# Side-chain swaps in a minibinder against Cu-Zn superoxide dismutase

The target was Cu-Zn superoxide dismutase from Saccharomycetaceae.

Target sequence: MVSAVAYLNGTYNVSGIVHLTQYTEDSPTNITWYLEGNTPNALRGFHIHEFGNTSNHCMAAGGHYNPFKMNHGAPNATVRHVGDLGNVQTDSYGIAEGFILDDEIKLFGANSVLGRTLVIHSGTDDLGLGNNPESLINGNSGPRAACGIINIL

Starting binder: DVLTLLYQIKLVERMLKRMAKRGDGSSRNKRMRKILKEILKVLKKKLKKAKKKDKKKGGGGHDWGGRGRAA

Predicted structure:
Amino acid sequence: MVSAVAYLNGTYNVSGIVHLTQYTEDSPTNITWYLEGNTPNALRGFHIHEFGNTSNHCMAAGGHYNPFKMNHGAPNATVRHVGDLGNVQTDSYGIAEGFILDDEIKLFGANSVLGRTLVIHSGTDDLGLGNNPESLINGNSGPRAACGIINIL
Amino acid sequence: DVLTLLYQIKLVERMLKRMAKRGDGSSRNKRMRKILKEILKVLKKKLKKAKKKDKKKGGGGHDWGGRGRAA
Repeated sequence: MVSAVAYLNGTYNVSGIVHLTQYTEDSPTNITWYLEGNTPNALRGFHIHEFGNTSNHCMAAGGHYNPFKMNHGAPNATVRHVGDLGNVQTDSYGIAEGFILDDEIKLFGANSVLGRTLVIHSGTDDLGLGNNPESLINGNSGPRAACGIINIL
Repeated sequence: DVLTLLYQIKLVERMLKRMAKRGDGSSRNKRMRKILKEILKVLKKKLKKAKKKDKKKGGGGHDWGGRGRAA
């Protein structure tokens, strides 16, 4: 079993912790989050980005982690980036907590997400269903509110 | 390093304290607190190992005070 944590921080007063566990390379990855300081009662884009670099307001992390060169999509879509975790739901206090079991995210092997950056956005991911080219790239998710590097625990 | 682990421990402890203040008692909140407590256990164990390693290398520590650990 591999266990990893990302500590998210940024300039938007958004912060939190994301915990990732995978038992074997063939098992789904459990990604569990607790994030605070975001807009209340909203959906906010949540993605793993390619590079382990949080500088320049999280922009140095690059684009979504996309080793198979697919279009952006929902986490349950056949066509998606490996890093495409969709949206997290914030409550009336601006807190998002939840989990997903994901088959694309790996903590083992050549496409492991260890050392890459988790990002939460200040806008809503349209899940590749928007009516513009950016929908297939970044889901029109807006600025990067907070980010953190995924490190083994 | 020791300073990074101390910062991470403080972050987790702060979040646990805020969750206790909300006190909503939901099963989802209870599960998240359990995960954070397990993370805290691991961090404290790593801190003990890192302090032992620092003493072996010469007993000097780095001082990275303030907010210099924000990403």

All structures and binding effects here were computed, and experiments might show otherwise.

## 1. Arg14→Thr and Met32→Trp

For the mutant with Arg14→Thr and Met32→Trp, predicted affinity fell relative to the starting design, which remained the running best. Position 14, on the binder's first helix, made no lasting contact either way. On the second helix, Met32 had rested against target Trp33 and Tyr34. Tryptophan also reached target Ile17 and Thr32 and hydrogen-bonded to the Trp33 backbone, but binder Ile35 lost target Thr32. The ring may have crowded its neighbour, although neither swap was tested alone.

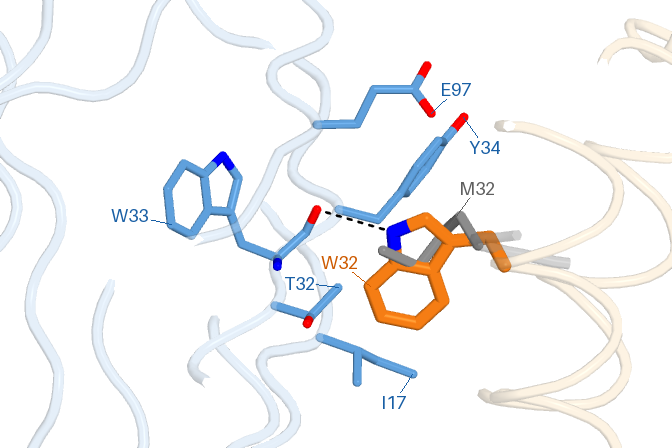
Met32→Trp, with the old side chain gray, the new one orange, and target Ile17, Thr32, Trp33 and Tyr34 blue. Here and below, any dashes link polar atoms that lie close in one sampled model; the discussion ignores those that don't recur across predictions.

## 2. Met19→Val

Under Met19→Val, the modelled interaction was favoured, and the swap was carried forward. Both side chains lay against target Tyr34 from the first helix, while binder Met32 lost target Trp33. Valine may have covered the ring with less flexibility to give up, but the contacts showed no clear cause.

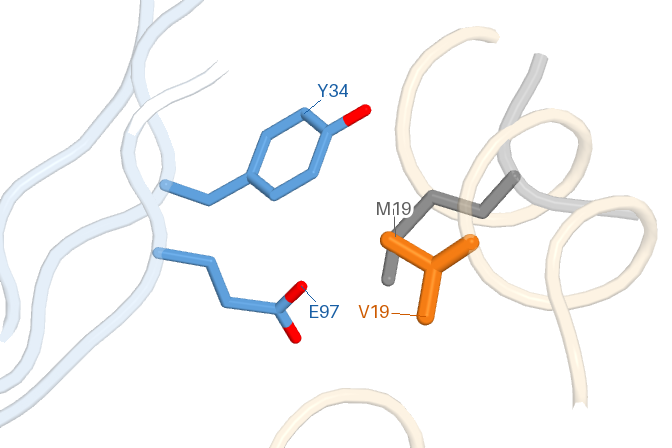
Met19→Val beside target Tyr34 and Glu97.

## 3. Arg18→Pro

Computationally, the binder carrying Arg18→Pro bound less well than the running best. Arginine had formed a salt bridge with target Glu36, whereas proline only grazed target Tyr34. Binder Arg14 took over the bridge, but proline, which lacks a backbone amide hydrogen, probably strained the first helix.

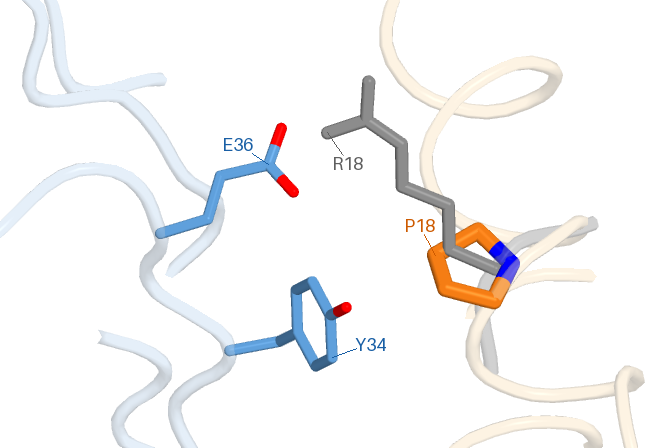
Arg18→Pro with target Tyr34 and Glu36.

## 4. Lys46→Leu

Swapping in Lys46→Leu gave a much weaker predicted binder. Lysine, on the second helix, had brushed Ile152 and Leu153 at the target's C-terminus. Leucine found no steady partner, and binder Ile39 lost target Val5. These small changes hardly explained so large a drop.

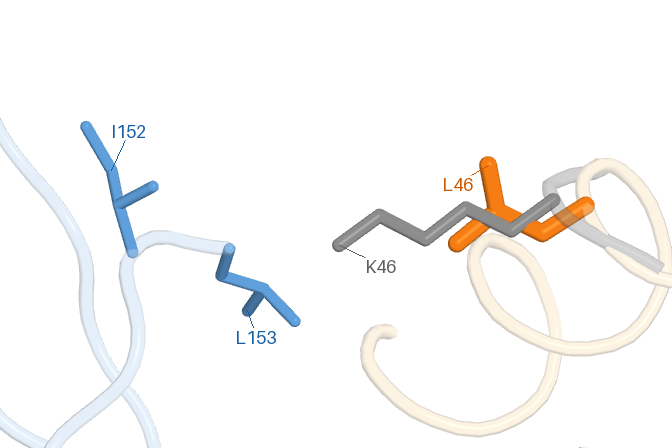
Lys46→Leu near target Ile152 and Leu153.

## 5. Ile35→Asn and Ile39→Tyr

With Ile35→Asn and Ile39→Tyr, predicted affinity fell far below that of the running best. On the second helix, Ile35 had covered target His19 and Thr32, and Ile39 target Val5, His19 and Leu153. The mutant could not be placed reliably. A polar amide and a bulky phenol plausibly spoiled a close hydrophobic fit, though their shares could not be separated.

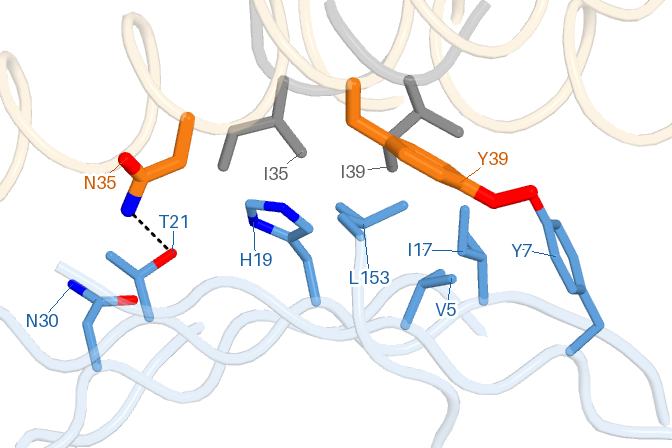
Ile35→Asn and Ile39→Tyr among target residues including Val5, Ile17, His19 and Leu153.

## 6. Val12→Met

Under Val12→Met, the interaction was predicted to be disfavoured. Valine, on the first helix, had scarcely reached target Tyr7, while methionine settled against it. The fuller contact left the decline unexplained.

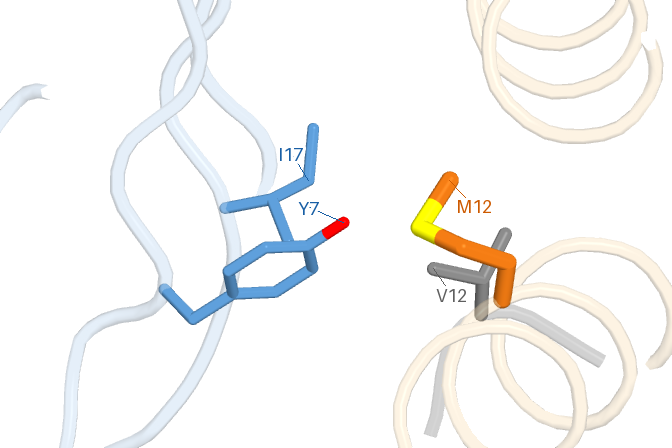
Val12→Met beside target Tyr7 and Ile17.

## 7. Met15→Tyr

In the computation, the binder carrying Met15→Tyr bound more favourably and became the running best. This first-helix tyrosine kept methionine's contacts with target Gly16, Ile17 and Tyr34, extended to Glu36, and hydrogen-bonded to Ser15 and the Gly16 backbone. Binder Met32 also regained target Trp33. Glycine leaves a strand's backbone accessible, which probably suited a flat ring tipped with a hydroxyl.

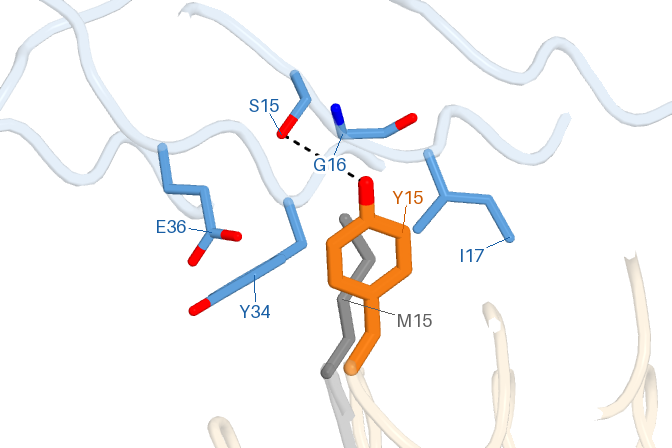
Met15→Tyr with target Ser15, Gly16, Ile17, Tyr34 and Glu36.

## 8. Arg28→Tyr and Leu36→His

With Arg28→Tyr and Leu36→His swapped into the second helix, the binder ended up weaker in the prediction. Position 28 exchanged target Glu97 for Phe99, while histidine, like leucine, met target Ile17. The binder shifted, and its Tyr15 lost target Gly16 and Ile17, backbone hydrogen bond included. That displacement may have outweighed new contacts from binder Leu11 and Arg14, but neither swap could be singled out.

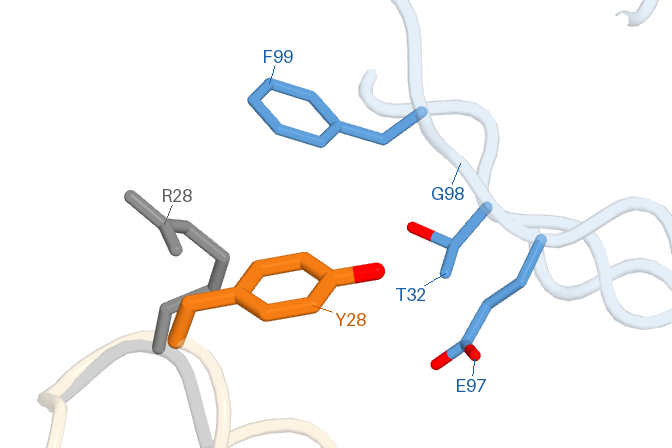
Arg28→Tyr near target Thr32, Glu97, Gly98 and Phe99, with the old binder overlaid on the new pose.

## 9. Met32→Lys

For the Met32→Lys mutant, computed affinity dropped steeply. Methionine had lain across target Thr32, Trp33 and Tyr34. Lysine kept only Tyr34 of these, adding a hydrogen bond to it from the binder backbone and a salt bridge to target Glu97. Meanwhile, binder Arg28 lost that glutamate and binder Leu36 lost target Ile17. The bridge probably failed to repay the cost of partly burying a charge.

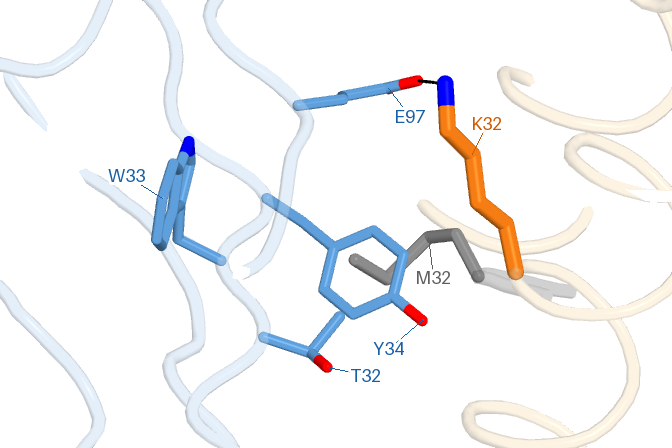
Met32→Lys against target Thr32, Trp33, Tyr34 and Glu97.

## 10. Tyr15→Glu

Under Tyr15→Glu, the modelled interaction was strongly disfavoured, and no dependable bound arrangement emerged. The swap removed the ring that had covered target Gly16, Ile17 and Tyr34, and presumably brought a repelling negative charge near target Glu36.

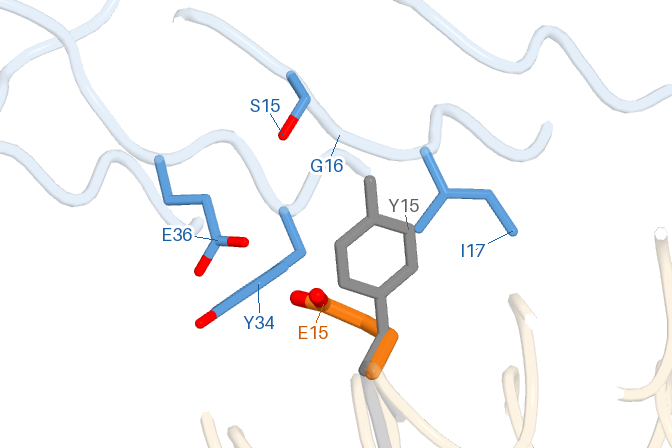
Tyr15→Glu overlaid on the earlier pose, with target Ser15, Gly16, Ile17, Tyr34 and Glu36.

## 11. Arg69→Ala

Computationally, the binder carrying Arg69→Ala bound comparably to the running best, and the swap was not kept. Neither residue, in a loop near the binder's end, engaged the target steadily.

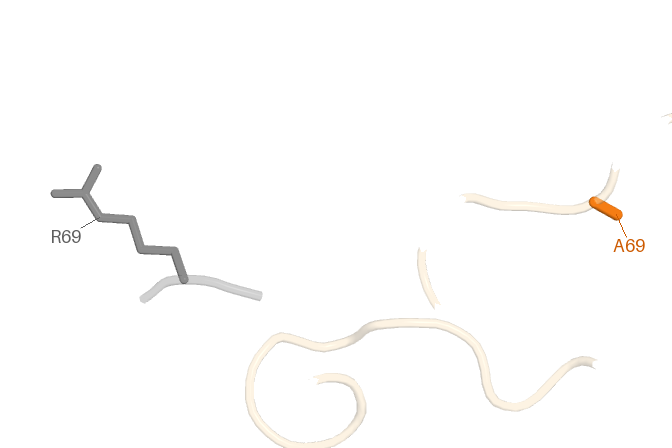
Arg69→Ala, with the old binder overlaid on the new pose and no target residue close enough to draw.

## 12. Arg22→Tyr and Met32→Val

Swapping in Arg22→Tyr and Met32→Val produced a stronger predicted binder, the new running best. On the first helix, position 22 gave up salt bridges to target Asp91 and Glu97, kept Ile95 and gained Tyr93. Valine touched target Tyr34 and Glu97, leaving Thr32 and Trp33. Binder Leu36 lost target Ile17, but binder Arg14 bridged to target Glu36, and binder Arg18 and Asn29 hydrogen-bonded to target Tyr34 and Glu97, respectively. Together, the swaps may have let the helices seat better.

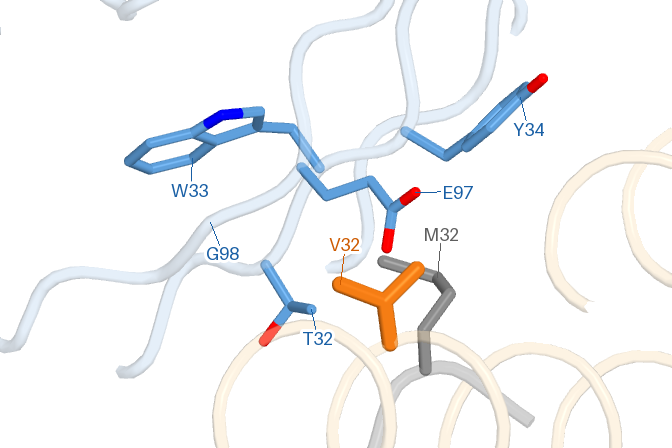
Met32→Val with target Thr32, Trp33, Tyr34, Glu97 and Gly98.

## 13. Lys46→Phe

For the Lys46→Phe mutant, expected affinity fell sharply. Phenylalanine leaned on target Leu153, which lysine had only skimmed, and binder Asp24 came near the like charge of target Glu97. Since leucine had also fared badly here, lysine's charge may have mattered, perhaps by attracting the target's terminal carboxylate.

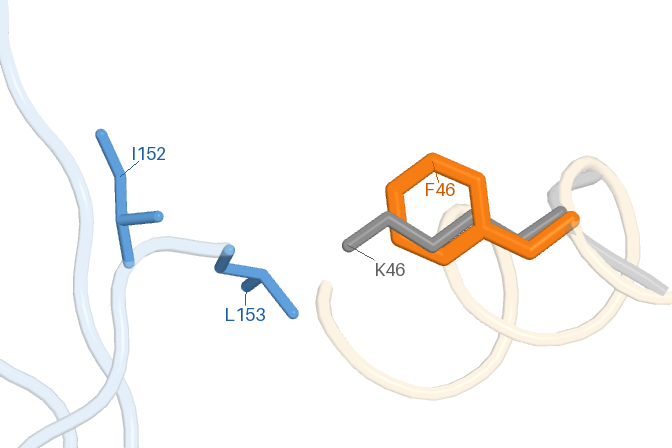
Lys46→Phe near target Ile152 and Leu153.

## 14. Arg31→Ala and Val42→Glu

Under Arg31→Ala and Val42→Glu, the predicted interaction was essentially unaffected, and neither second-helix swap was retained. Alanine lost arginine's hydrogen bond to target Asn30 but still met Phe99, now also touched by binder Arg28. Glutamate preserved valine's contact with target Leu153. Both positions seemed to tolerate these residues, unless opposing effects cancelled.

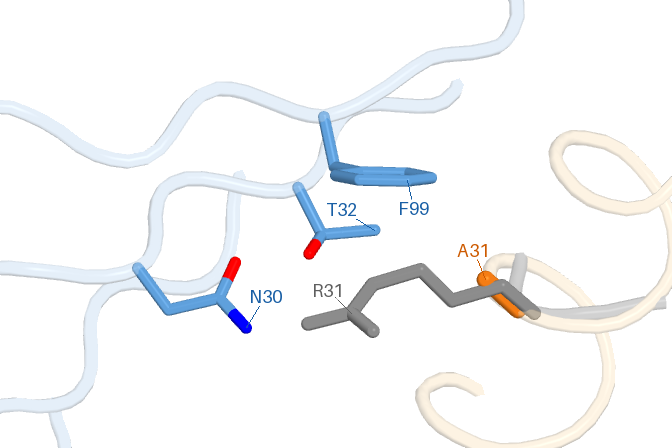
Arg31→Ala beside target Asn30, Thr32 and Phe99.

## 15. Val42→Trp

As modelled, the binder carrying Val42→Trp bound less favourably than the running best. Tryptophan met target Leu153, as valine had, and binder Tyr15 regained a hydrogen bond to target Ser15. The large ring found no new partner, but the contacts did not account for the loss.

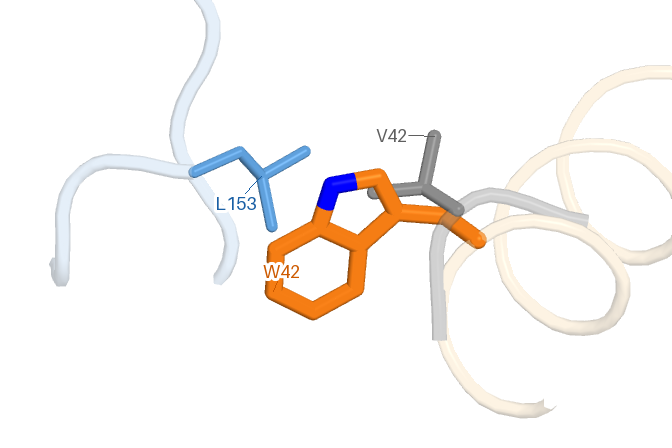
Val42→Trp beside target Leu153.

## 16. Arg28→His and Val32→Lys

With Arg28→His and Val32→Lys swapped in, predicted binding ended up far weaker. Position 28 moved from target Glu97 and Gly98 to Thr32 and Phe99, with a hydrogen bond to Asn30. Lysine lost valine's hold on target Tyr34 and made only glancing contacts. The binder shifted, pulling its Tyr15 off target Gly16 and its Leu11 off target Tyr7. This fitted the earlier penalty for lysine at 32, though histidine may have contributed.

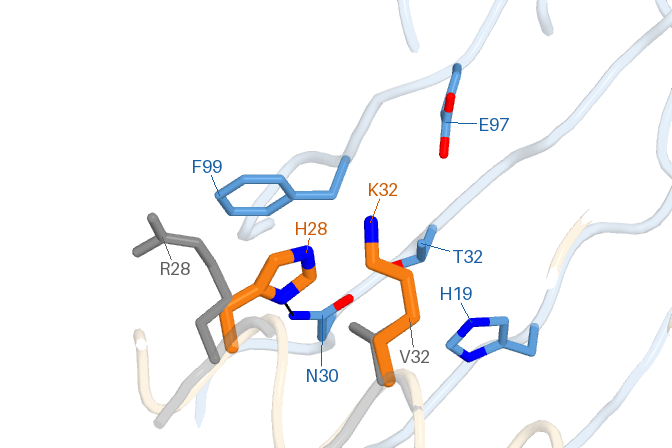
Arg28→His and Val32→Lys near target His19, Asn30, Thr32, Glu97 and Phe99, with the old binder overlaid on the new pose.

## 17. Val32→Met

For the Val32→Met mutant, predicted affinity fell relative to the running best. Methionine recovered target Thr32 and Trp33 but lost Glu97, and binder Leu36 regained target Ile17. This reversal isolated position 32: alongside binder Tyr22, valine was preferred, probably because a compact side chain fitted better against the strands.

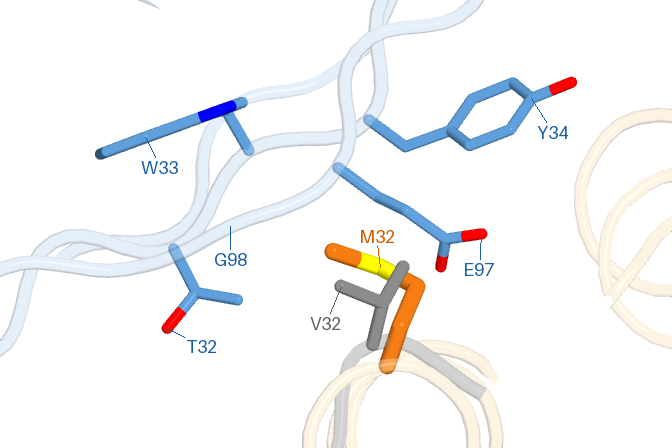
Val32→Met with target Thr32, Trp33, Tyr34, Glu97 and Gly98.

## The final design and what the target favoured

The best design was mutant 12, carrying Met15→Tyr, Met19→Val, Arg22→Tyr and Met32→Val. It was predicted to bind far better than the start, with a confidently modelled interface.

Final binder: DVLTLLYQIKLVERYLKRVAKYGDGSSRNKRVRKILKEILKVLKKKLKKAKKKDKKKGGGGHDWGGRGRAA

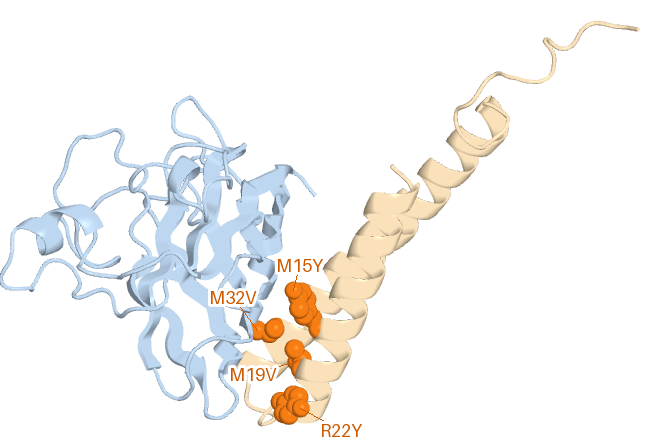
The final complex, with the target pale blue, the binder pale orange and the changed side chains as orange spheres.

The predictions favoured two helices covering the target's strands around Gly16, Ile17 and Tyr34. On the binder, this meant tyrosine at 15 to pack and hydrogen-bond, and compact valines at 19 and 32. Isoleucines at 35 and 39, near target His19, and tyrosine at 22, against target Tyr93 and Ile95, were supported only by paired swaps. Binder Arg18, bridging to target Glu36, and binder Lys46, near the target's C-terminus, were worth keeping.

The predictions disfavoured glutamate at binder position 15, lysine at 32, proline at 18, hydrophobic replacements at 46, and extra bulk at 12, 32 or 42. Added contact alone was a poor guide to predicted affinity.